Target, Immunity protein 21 from Streptosporangiales (possibly a single domain of it): MSVERGSGGRMKWIETAGGPFVLVNLDDVPLWRGCEGDYQQACEVDEITGLVSFGDPERQRIALVFGDEPLSTAYLTEHQAFVQWLYADSEEELIEMVDSQISLAVWECGPSVEIRGAAILFDAAIPGMELASDDFLEIRLRAGSYRVRTADIEPGGREAARVHQLVLNE

Starting binder, a 65-residue minibinder: RERRARRKLFKALRRFRRVFRKLEEAIRNGDSERKQKRYIRYLEYLKDRIERLIEEIEREERRRR

Modelled complex:
């Protein structure tokens, strides 16, 4: 096999086994039981986004769930946003479209969640203790309360993305 | 109510079909038992959800008779 003829995708993309993604503060990740416990309540989130409680009964932790269609997902640091691939001919065209159109997006407001610095997004089915380095997207934000807002960006052609953006509550 | 439940049922059935095919590929490719278990667990969830949606639709049909 010859050496590749061009670079592949430049961003890290993750997928699920069919169910939802979950965003969990890094220090809470060992408590996420995945398919051994917490997965069913994540699957019960009927909305595009939602919250679930997990961990010890006396000290419940909160996870943000991205429900609905399981889409290939990457993180855009410049926008503090996850991009989910609806359709596009290439990663480059998808990201260029998102960059140019995100300011015009029509947002659906979702819940607020506390981010304590580092958090990771991964397939809700995976127990936190079993995560490998390629199973998750890591984000790093100023600690605080963030609202999530979601938009489908489909300017009428060859690209579409679902975007979940984290916005600091002031 | 009944139209919303039928739409949810169609969505769950479509997802079941798609994930079932992914499990078949995982078995064929010899993917790990843990990876296969994740597909199986989601399929089990979808089966239970499909059953609940069918029951909801049947209750609504009885109510309208």
């Amino acid at each position: 096999m010859s050496v590749e003829r061009g670079s592949g995708g430049r961003m890290k993309w993750i997928e699920t086994a069919g169910g939802p993604f979950v965003l969990v503060n890094l220090d809470d990740v060992p408590l996420w039981r995945g398919c051994e416990g917490d997965y069913q309540q994540a699957c019960e989130v009927d909305e595009i986004t939602g919250l679930v409680s997990f961990g010890d009964p006396e000290r419940q932790r909160i996870a943000l769930v991205f429900g609905d269609e399981p889409l290939s997902t990457a993180y855009l640091t410049e926008h503090q946003a996850f991009v989910q691939w609806l359709y596009a001919d290439s990663e480059e065209e998808l990201i260029e479209m998102v960059d140019s159109q995100i300011s015009l997006a029509v947002w659906e407001c979702g819940p607020s969640v506390e981010i304590r610095g580092a958090a990771i997004l991964f397939d809700a089915a995976i127990p936190g203790m079993e995560l490998a380095s390629d199973d998750f997207l890591e984000i790093r934000l100023r600690a605080g309360s963030y609202r999530v807002r979601t938009a489908d960006i489909e300017p009428g052609g060859r690209e579409a993305a679902r975007v979940h953006q984290l916005v600091l509550n002031e | 109510r009944e139209r919303r439940a039928r739409r949810k049922l169609f969505k769950a059935l479509r997802r079941f079909r798609r994930v079932f095919r992914k499990l078949e590929e995982a078995i064929r490719n010899g993917d790990s038992e843990r990876k296969q278990k994740r597909y199986i667990r989601y399929l089990e969830y979808l089966k239970d959800r499909i059953e609940r949606l069918i029951e909801e639709i049947e209750r609504e049909e009885r109510r309208r008779r």

The site on the target is mostly loops, together with a helical stretch bearing Y39, Q40 and C43. Acidic residues, including E36, E44, D46, D68 and E69, accompany small or nonpolar ones such as A17, G18 and I126. The binder presents two helices rich in arginine and lysine. All structures and changes in binding described here are computed, not measured.

The first step is R18→T + Y45→F. Binder R18 forms a salt bridge with target E69, while Y45 rests against target Q40, C43 and E44 and hydrogen-bonds to the C43 backbone. Computationally, this binder compares unfavorably with the starting design, which remains the running best. No reliable pose emerges; losing a charge pair and a hydroxyl together may loosen both helices.

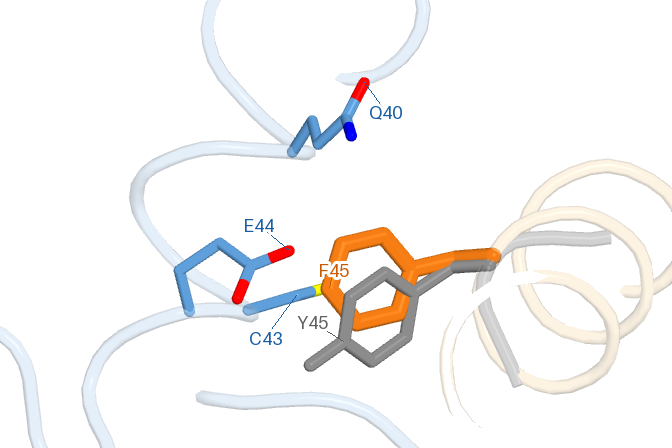
Y45→F overlaid on the earlier pose near target Q40, C43 and E44, with the old side chain gray, the new one orange and target residues blue. These views use one predicted model apiece and draw its polar contacts as dashes; a bond that most other predictions lack is treated as absent in the text.

Next comes L46→F + R49→F. Binder L46 has no consistent contact, and R49 pairs with target D46. The variant is predicted to engage the target far less strongly than the running best. Its placement is uncertain, perhaps because a salt bridge is surrendered for rings that this arrangement cannot accommodate.

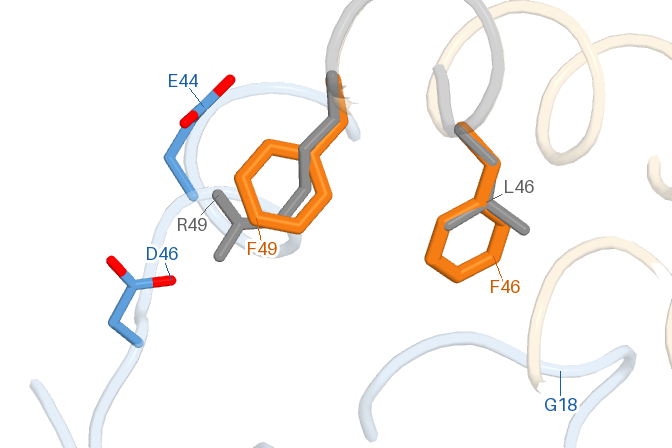
L46→F + R49→F overlaid on the earlier pose near target G18, E44 and D46.

In V19→A + Y42→V + E55→G, binder V19 grazes target A17 and G18, and E55 lies off the interface. Y42 packs against target G18, G19, Y39 and C43 and hydrogen-bonds to the G18 backbone. This sequence is predicted to bind far more tightly and becomes the running best. The pose shifts: V42 sits on target A17, binder R15 reaches the C43 backbone, and K11 trades target D68 for D46. Smaller side chains plausibly let the helices reseat over the glycine loop, though no substitution is isolated.

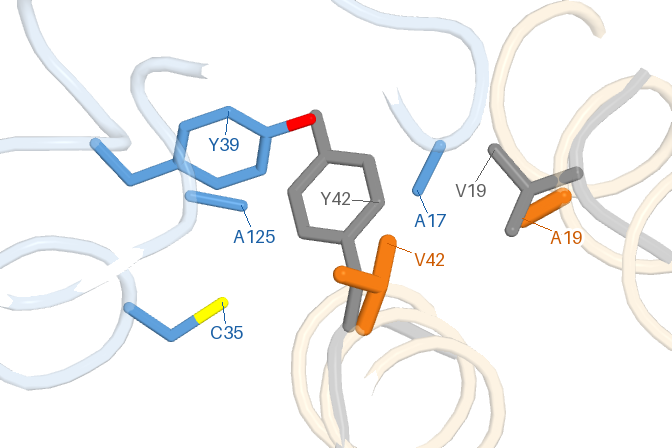
Y42→V + V19→A near target A17, C35, Y39 and A125, with the old binder overlaid on the new pose.

From this design comes R34→K + R38→V + R49→Q. Binder R34 and R38 both pair with target D135, R38 also touches I126 and E130, and R49 now meets Q40 and E44. In the calculation, the result binds less well than the running best. K34 only brushes target E130, V38 touches A125, and Q49 loses contact. Giving up several salt bridges for little new packing is the likely cost.

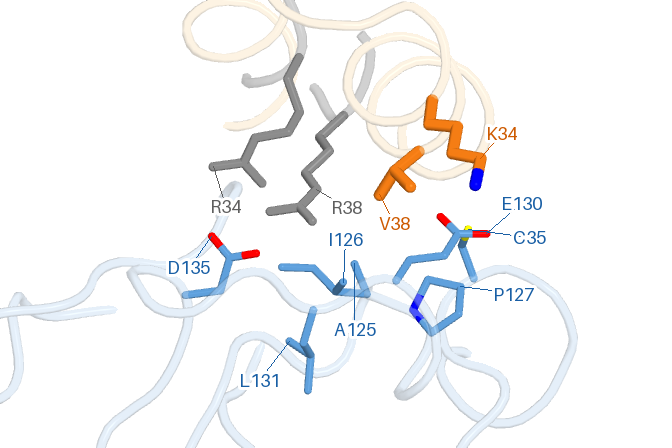
R38→V + R34→K near target A125, I126, E130 and D135.

The next step is K8→R + Y39→M + R41→M. Binder K8 pairs with target E44, Y39 lies on target A17, and R41 pairs with E36. Predicted engagement is weaker than for the running best. R8 keeps its salt bridge, but M39 scarcely reaches A17 and M41 merely packs on target C35, so either methionine could be responsible.

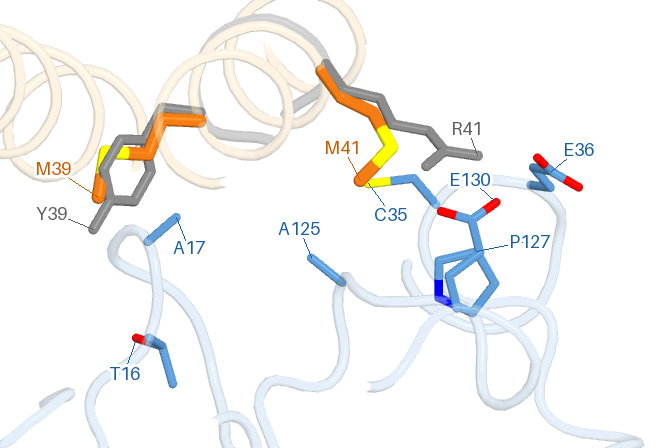
R41→M + Y39→M near target A17, C35 and E36.

K22→R + R41→K + Y45→M + R49→Q alters binder contacts with target E15 and A17 (from K22), E36 (R41), C35, Y39 and Q40 (Y45), and Q40 and E44 (R49). The modelled sequence binds far more loosely. R22 and K41 preserve their salt bridges, while M45 loses C35, Q49 disengages and binder V42 leaves A17. Keeping those charges apparently cannot offset thinner contact along the second helix.

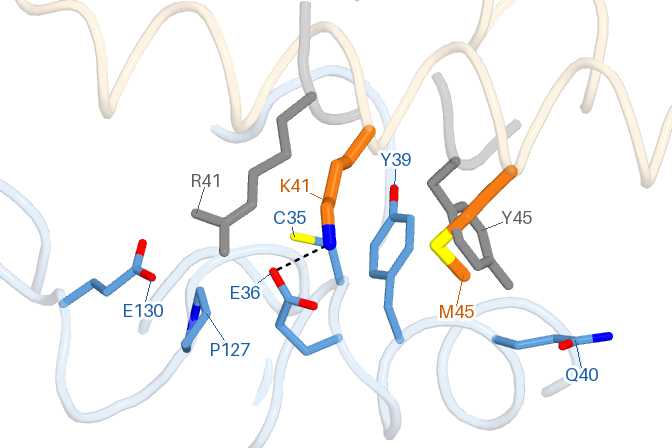
Y45→M + R41→K near target C35, E36, Y39 and Q40.

Then comes R15→A + R18→K + Y39→F + Y45→Q. Binder R15 and R18 hydrogen-bond to the backbones of target C43 and G18, respectively, and R18 also meets E69 and P70. Binder Y39 covers A17, and Y45 lies against the target helix. Computed binding falls far below the running best. The pose moves, A15 loses C43, K18 turns to target E15, and Q45 packs less broadly, while F39 stays on A17. The arginines may have been fixing the first helix in place.

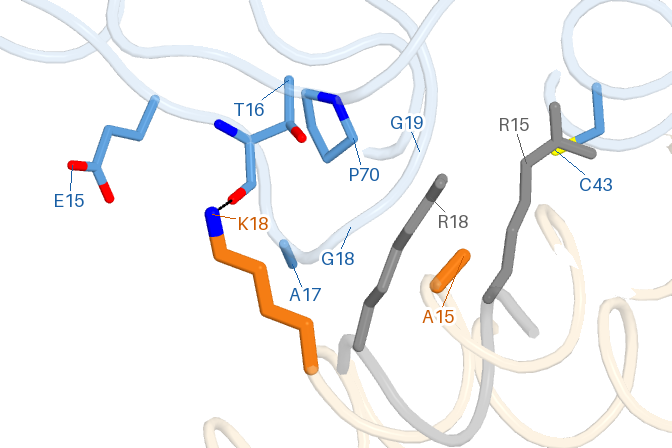
R18→K + R15→A near target E15, A17, G18, C43 and P70.

In K22→I + R38→Y, binder K22 starts against target E15 and A17, and R38 against I126, E130 and D135. This variant is expected to engage much less strongly. No dependable pose is found; the lost E15 salt bridge and the bulky ring at 38 are both plausible causes.

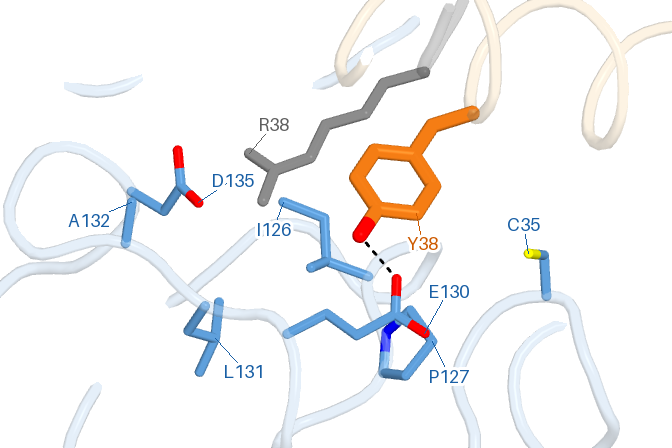
R38→Y near target I126, E130 and D135.

K11→Q + A19→T + Y45→F changes the binder's link to target D46, a glancing contact with A17, and the ring on the target helix, respectively. Computationally, it binds comparably to the running best and is not carried forward. F45 keeps the tyrosine's packing, suggesting that the hydroxyl is dispensable here. T19 hydrogen-bonds to the A17 backbone, and binder K8 picks up D46, perhaps compensating for Q11.

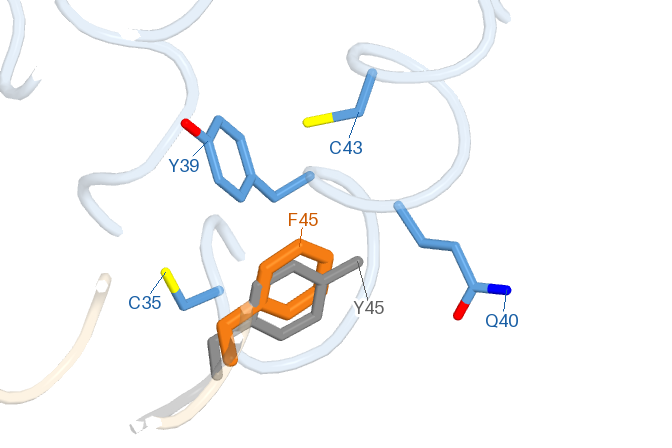
Y45→F near target C35, Y39, Q40 and C43.

R18→I + K22→S + R38→F + R41→Y replaces the binder's partners for target E69, E15, D135 and E36, respectively. The variant is predicted to engage far more weakly than the running best. It has no well-defined pose, probably because so much charge complementarity disappears at once.

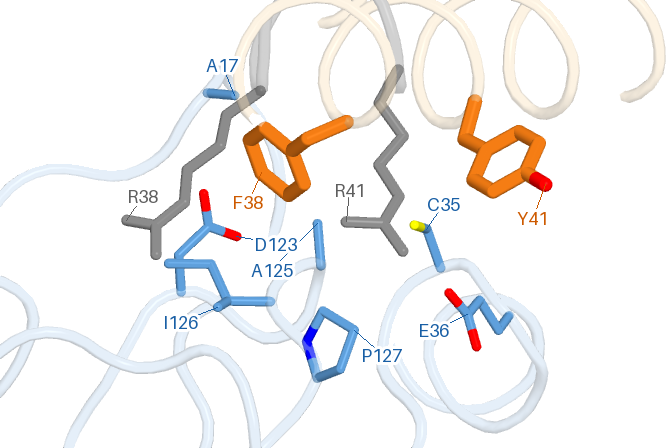
R38→F + R41→Y near target C35, E36, A125 and I126.

K8→L + R38→L + R41→A removes binder salt bridges to target E44, D135 and E36, respectively. This sequence is predicted to bind more loosely. L8 only skims target D46, L38 packs on A125 and I126, and A41 touches C35. The new nonpolar contacts seem not to repay the combined loss of charge.

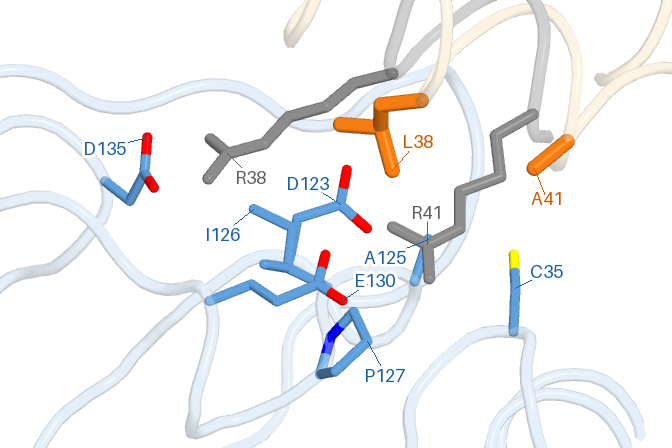
R38→L + R41→A near target C35, A125, I126 and D135.

Next is R38→L + R52→Q. Binder R38 spans target I126, E130 and D135, whereas R52 just grazes Q40. Computationally, this binder compares favorably and becomes the running best. L38 retains the I126 contact, and Q52 makes none that persists. Leucine may suit that hydrophobic neighbor better than arginine, although Q52 could contribute. The result also suggests that the previous step suffered at position 8 or 41.

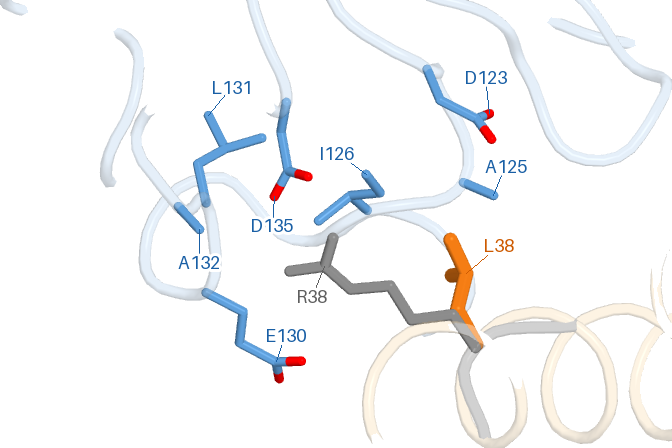
R38→L near target A125, I126, E130 and D135.

On this background comes K8→L + Y45→F + L46→F + R49→F. Binder K8 and L46 now lack stable contacts, Y45 lies on target Y39 and Q40, and R49 meets Q40 and E44. The variant is predicted to engage more strongly and takes over as the running best. F45 keeps its partners, F46 reaches target Y39 and C43, F49 covers Q40 and E44, and L8 packs on E44. Binder R4, R7 and K11 gain polar contacts with target E44, D46 and V45, respectively. The same F46 and F49 fared badly in the starting design, so the shifted pose or accompanying substitutions probably let the rings fit.

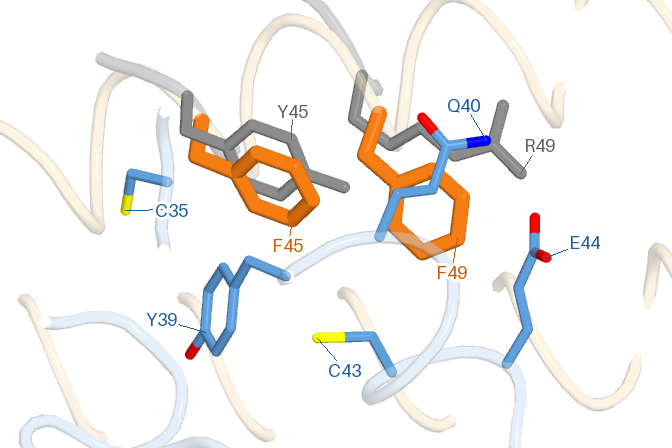
Y45→F + R49→F near target Y39, Q40, C43 and E44.

The next step, built on that design, is L13→I + R18→T + S32→P. Only binder R18 consistently touches the target, at E69 and P70; S32 is in the binder's loop. Predicted tightness is essentially unchanged, and the running best stays. T18 packs on target G18, while I13 and P32 remain off the interface. The arginine seems dispensable here, perhaps because binder R14 also pairs with E69.

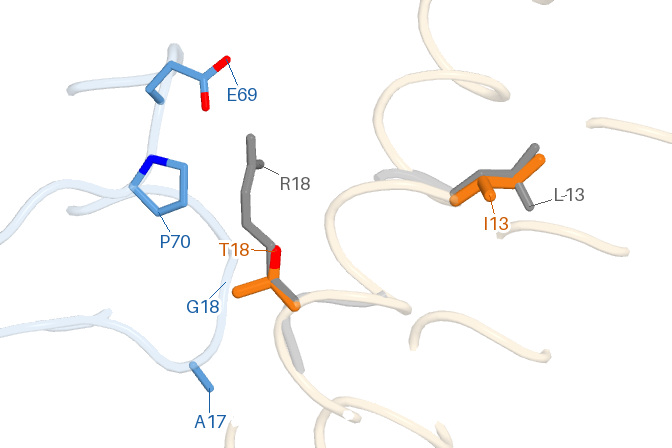
R18→T + L13→I near target A17, G18, E69 and P70.

In R28→A + K35→F + R41→A, binder R28 and K35 have no lasting contacts, while R41 bridges target E36 and E130. Computed binding is far poorer than for the running best. The pose is unresolved. R41 is the natural suspect, since every variant replacing it so far has lost ground, though always with other substitutions.

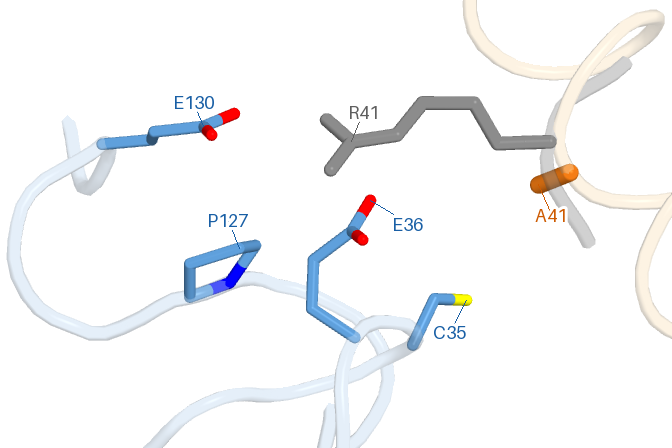
R41→A overlaid on the earlier pose near target C35, E36, P127 and E130.

Then comes L8→Q + R15→L + K22→V + R41→Y. Binder R15 lies across target G18, G19 and P20 and hydrogen-bonds to the C43 and G67 backbones. L8 touches target E44, K22 pairs with E15, and R41 with E36 and E130. Modelled engagement is far weaker. No convincing pose remains, as might follow when the replacements can reproduce neither the salt bridges nor arginine's hydrogen bonds.

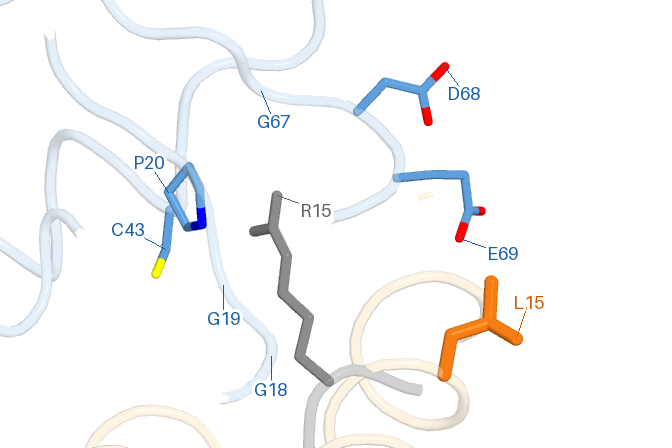
R15→L overlaid on the earlier pose near target G18, P20, C43 and G67.

R21→G + E33→Q alters two binder residues with no consistent target contact. The sequence is predicted to bind far more loosely. It cannot be placed reliably, and the contacts offer no explanation, although glycine may destabilize the first helix.

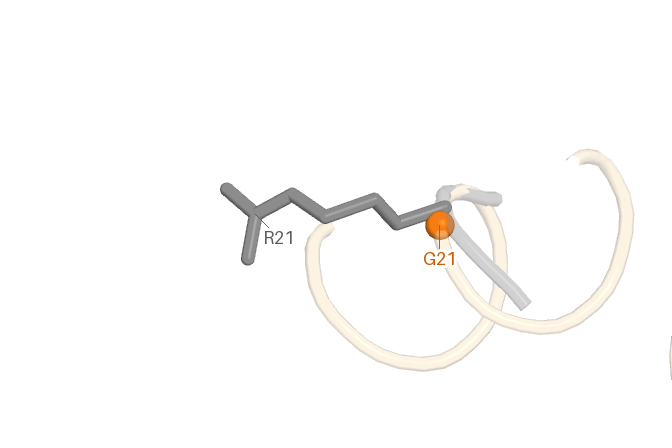
R21→G, with no target residue near enough to be drawn.

The best design overall carries K8→L + V19→A + R38→L + Y42→V + Y45→F + L46→F + R49→F + R52→Q + E55→G. It is predicted to bind far better than the start, with a confidently modelled interface.

Its sequence is: RERRARRLLFKALRRFRRAFRKLEEAIRNGDSERKQKLYIRVLEFFKDFIEQLIGEIEREERRRR

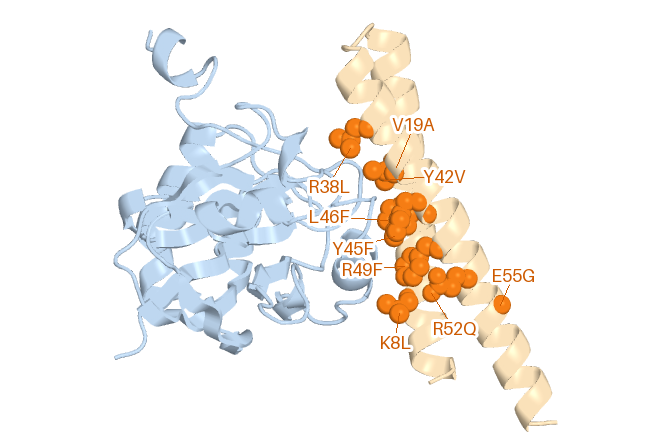
The final complex, with the target pale blue, the binder pale orange and side chains that differ from the start as orange spheres.

For this target, the predictions favor nonpolar packing surrounded by positive charge. That means small side chains at binder positions 19 and 42 beside target A17, and leucines at 38 and 8 against target I126 and E44. Phenylalanines at 45, 46 and 49 cover the target helix around Y39, Q40 and C43, with the latter two rings favored only in the remodelled interface.

They also favor keeping binder R15 for its backbone hydrogen bonds, K22 for target E15, and R41 for target E36 and E130. Binder R4, R7, R14 and R34 supply further salt bridges, while position 18 can tolerate threonine. The things to avoid are stripping several of these charges together, aromatics at 38 or 41, glutamine at 49 and glycine at 21. Since every substitution came with others, these preferences are firmer as combinations than as rules for single positions.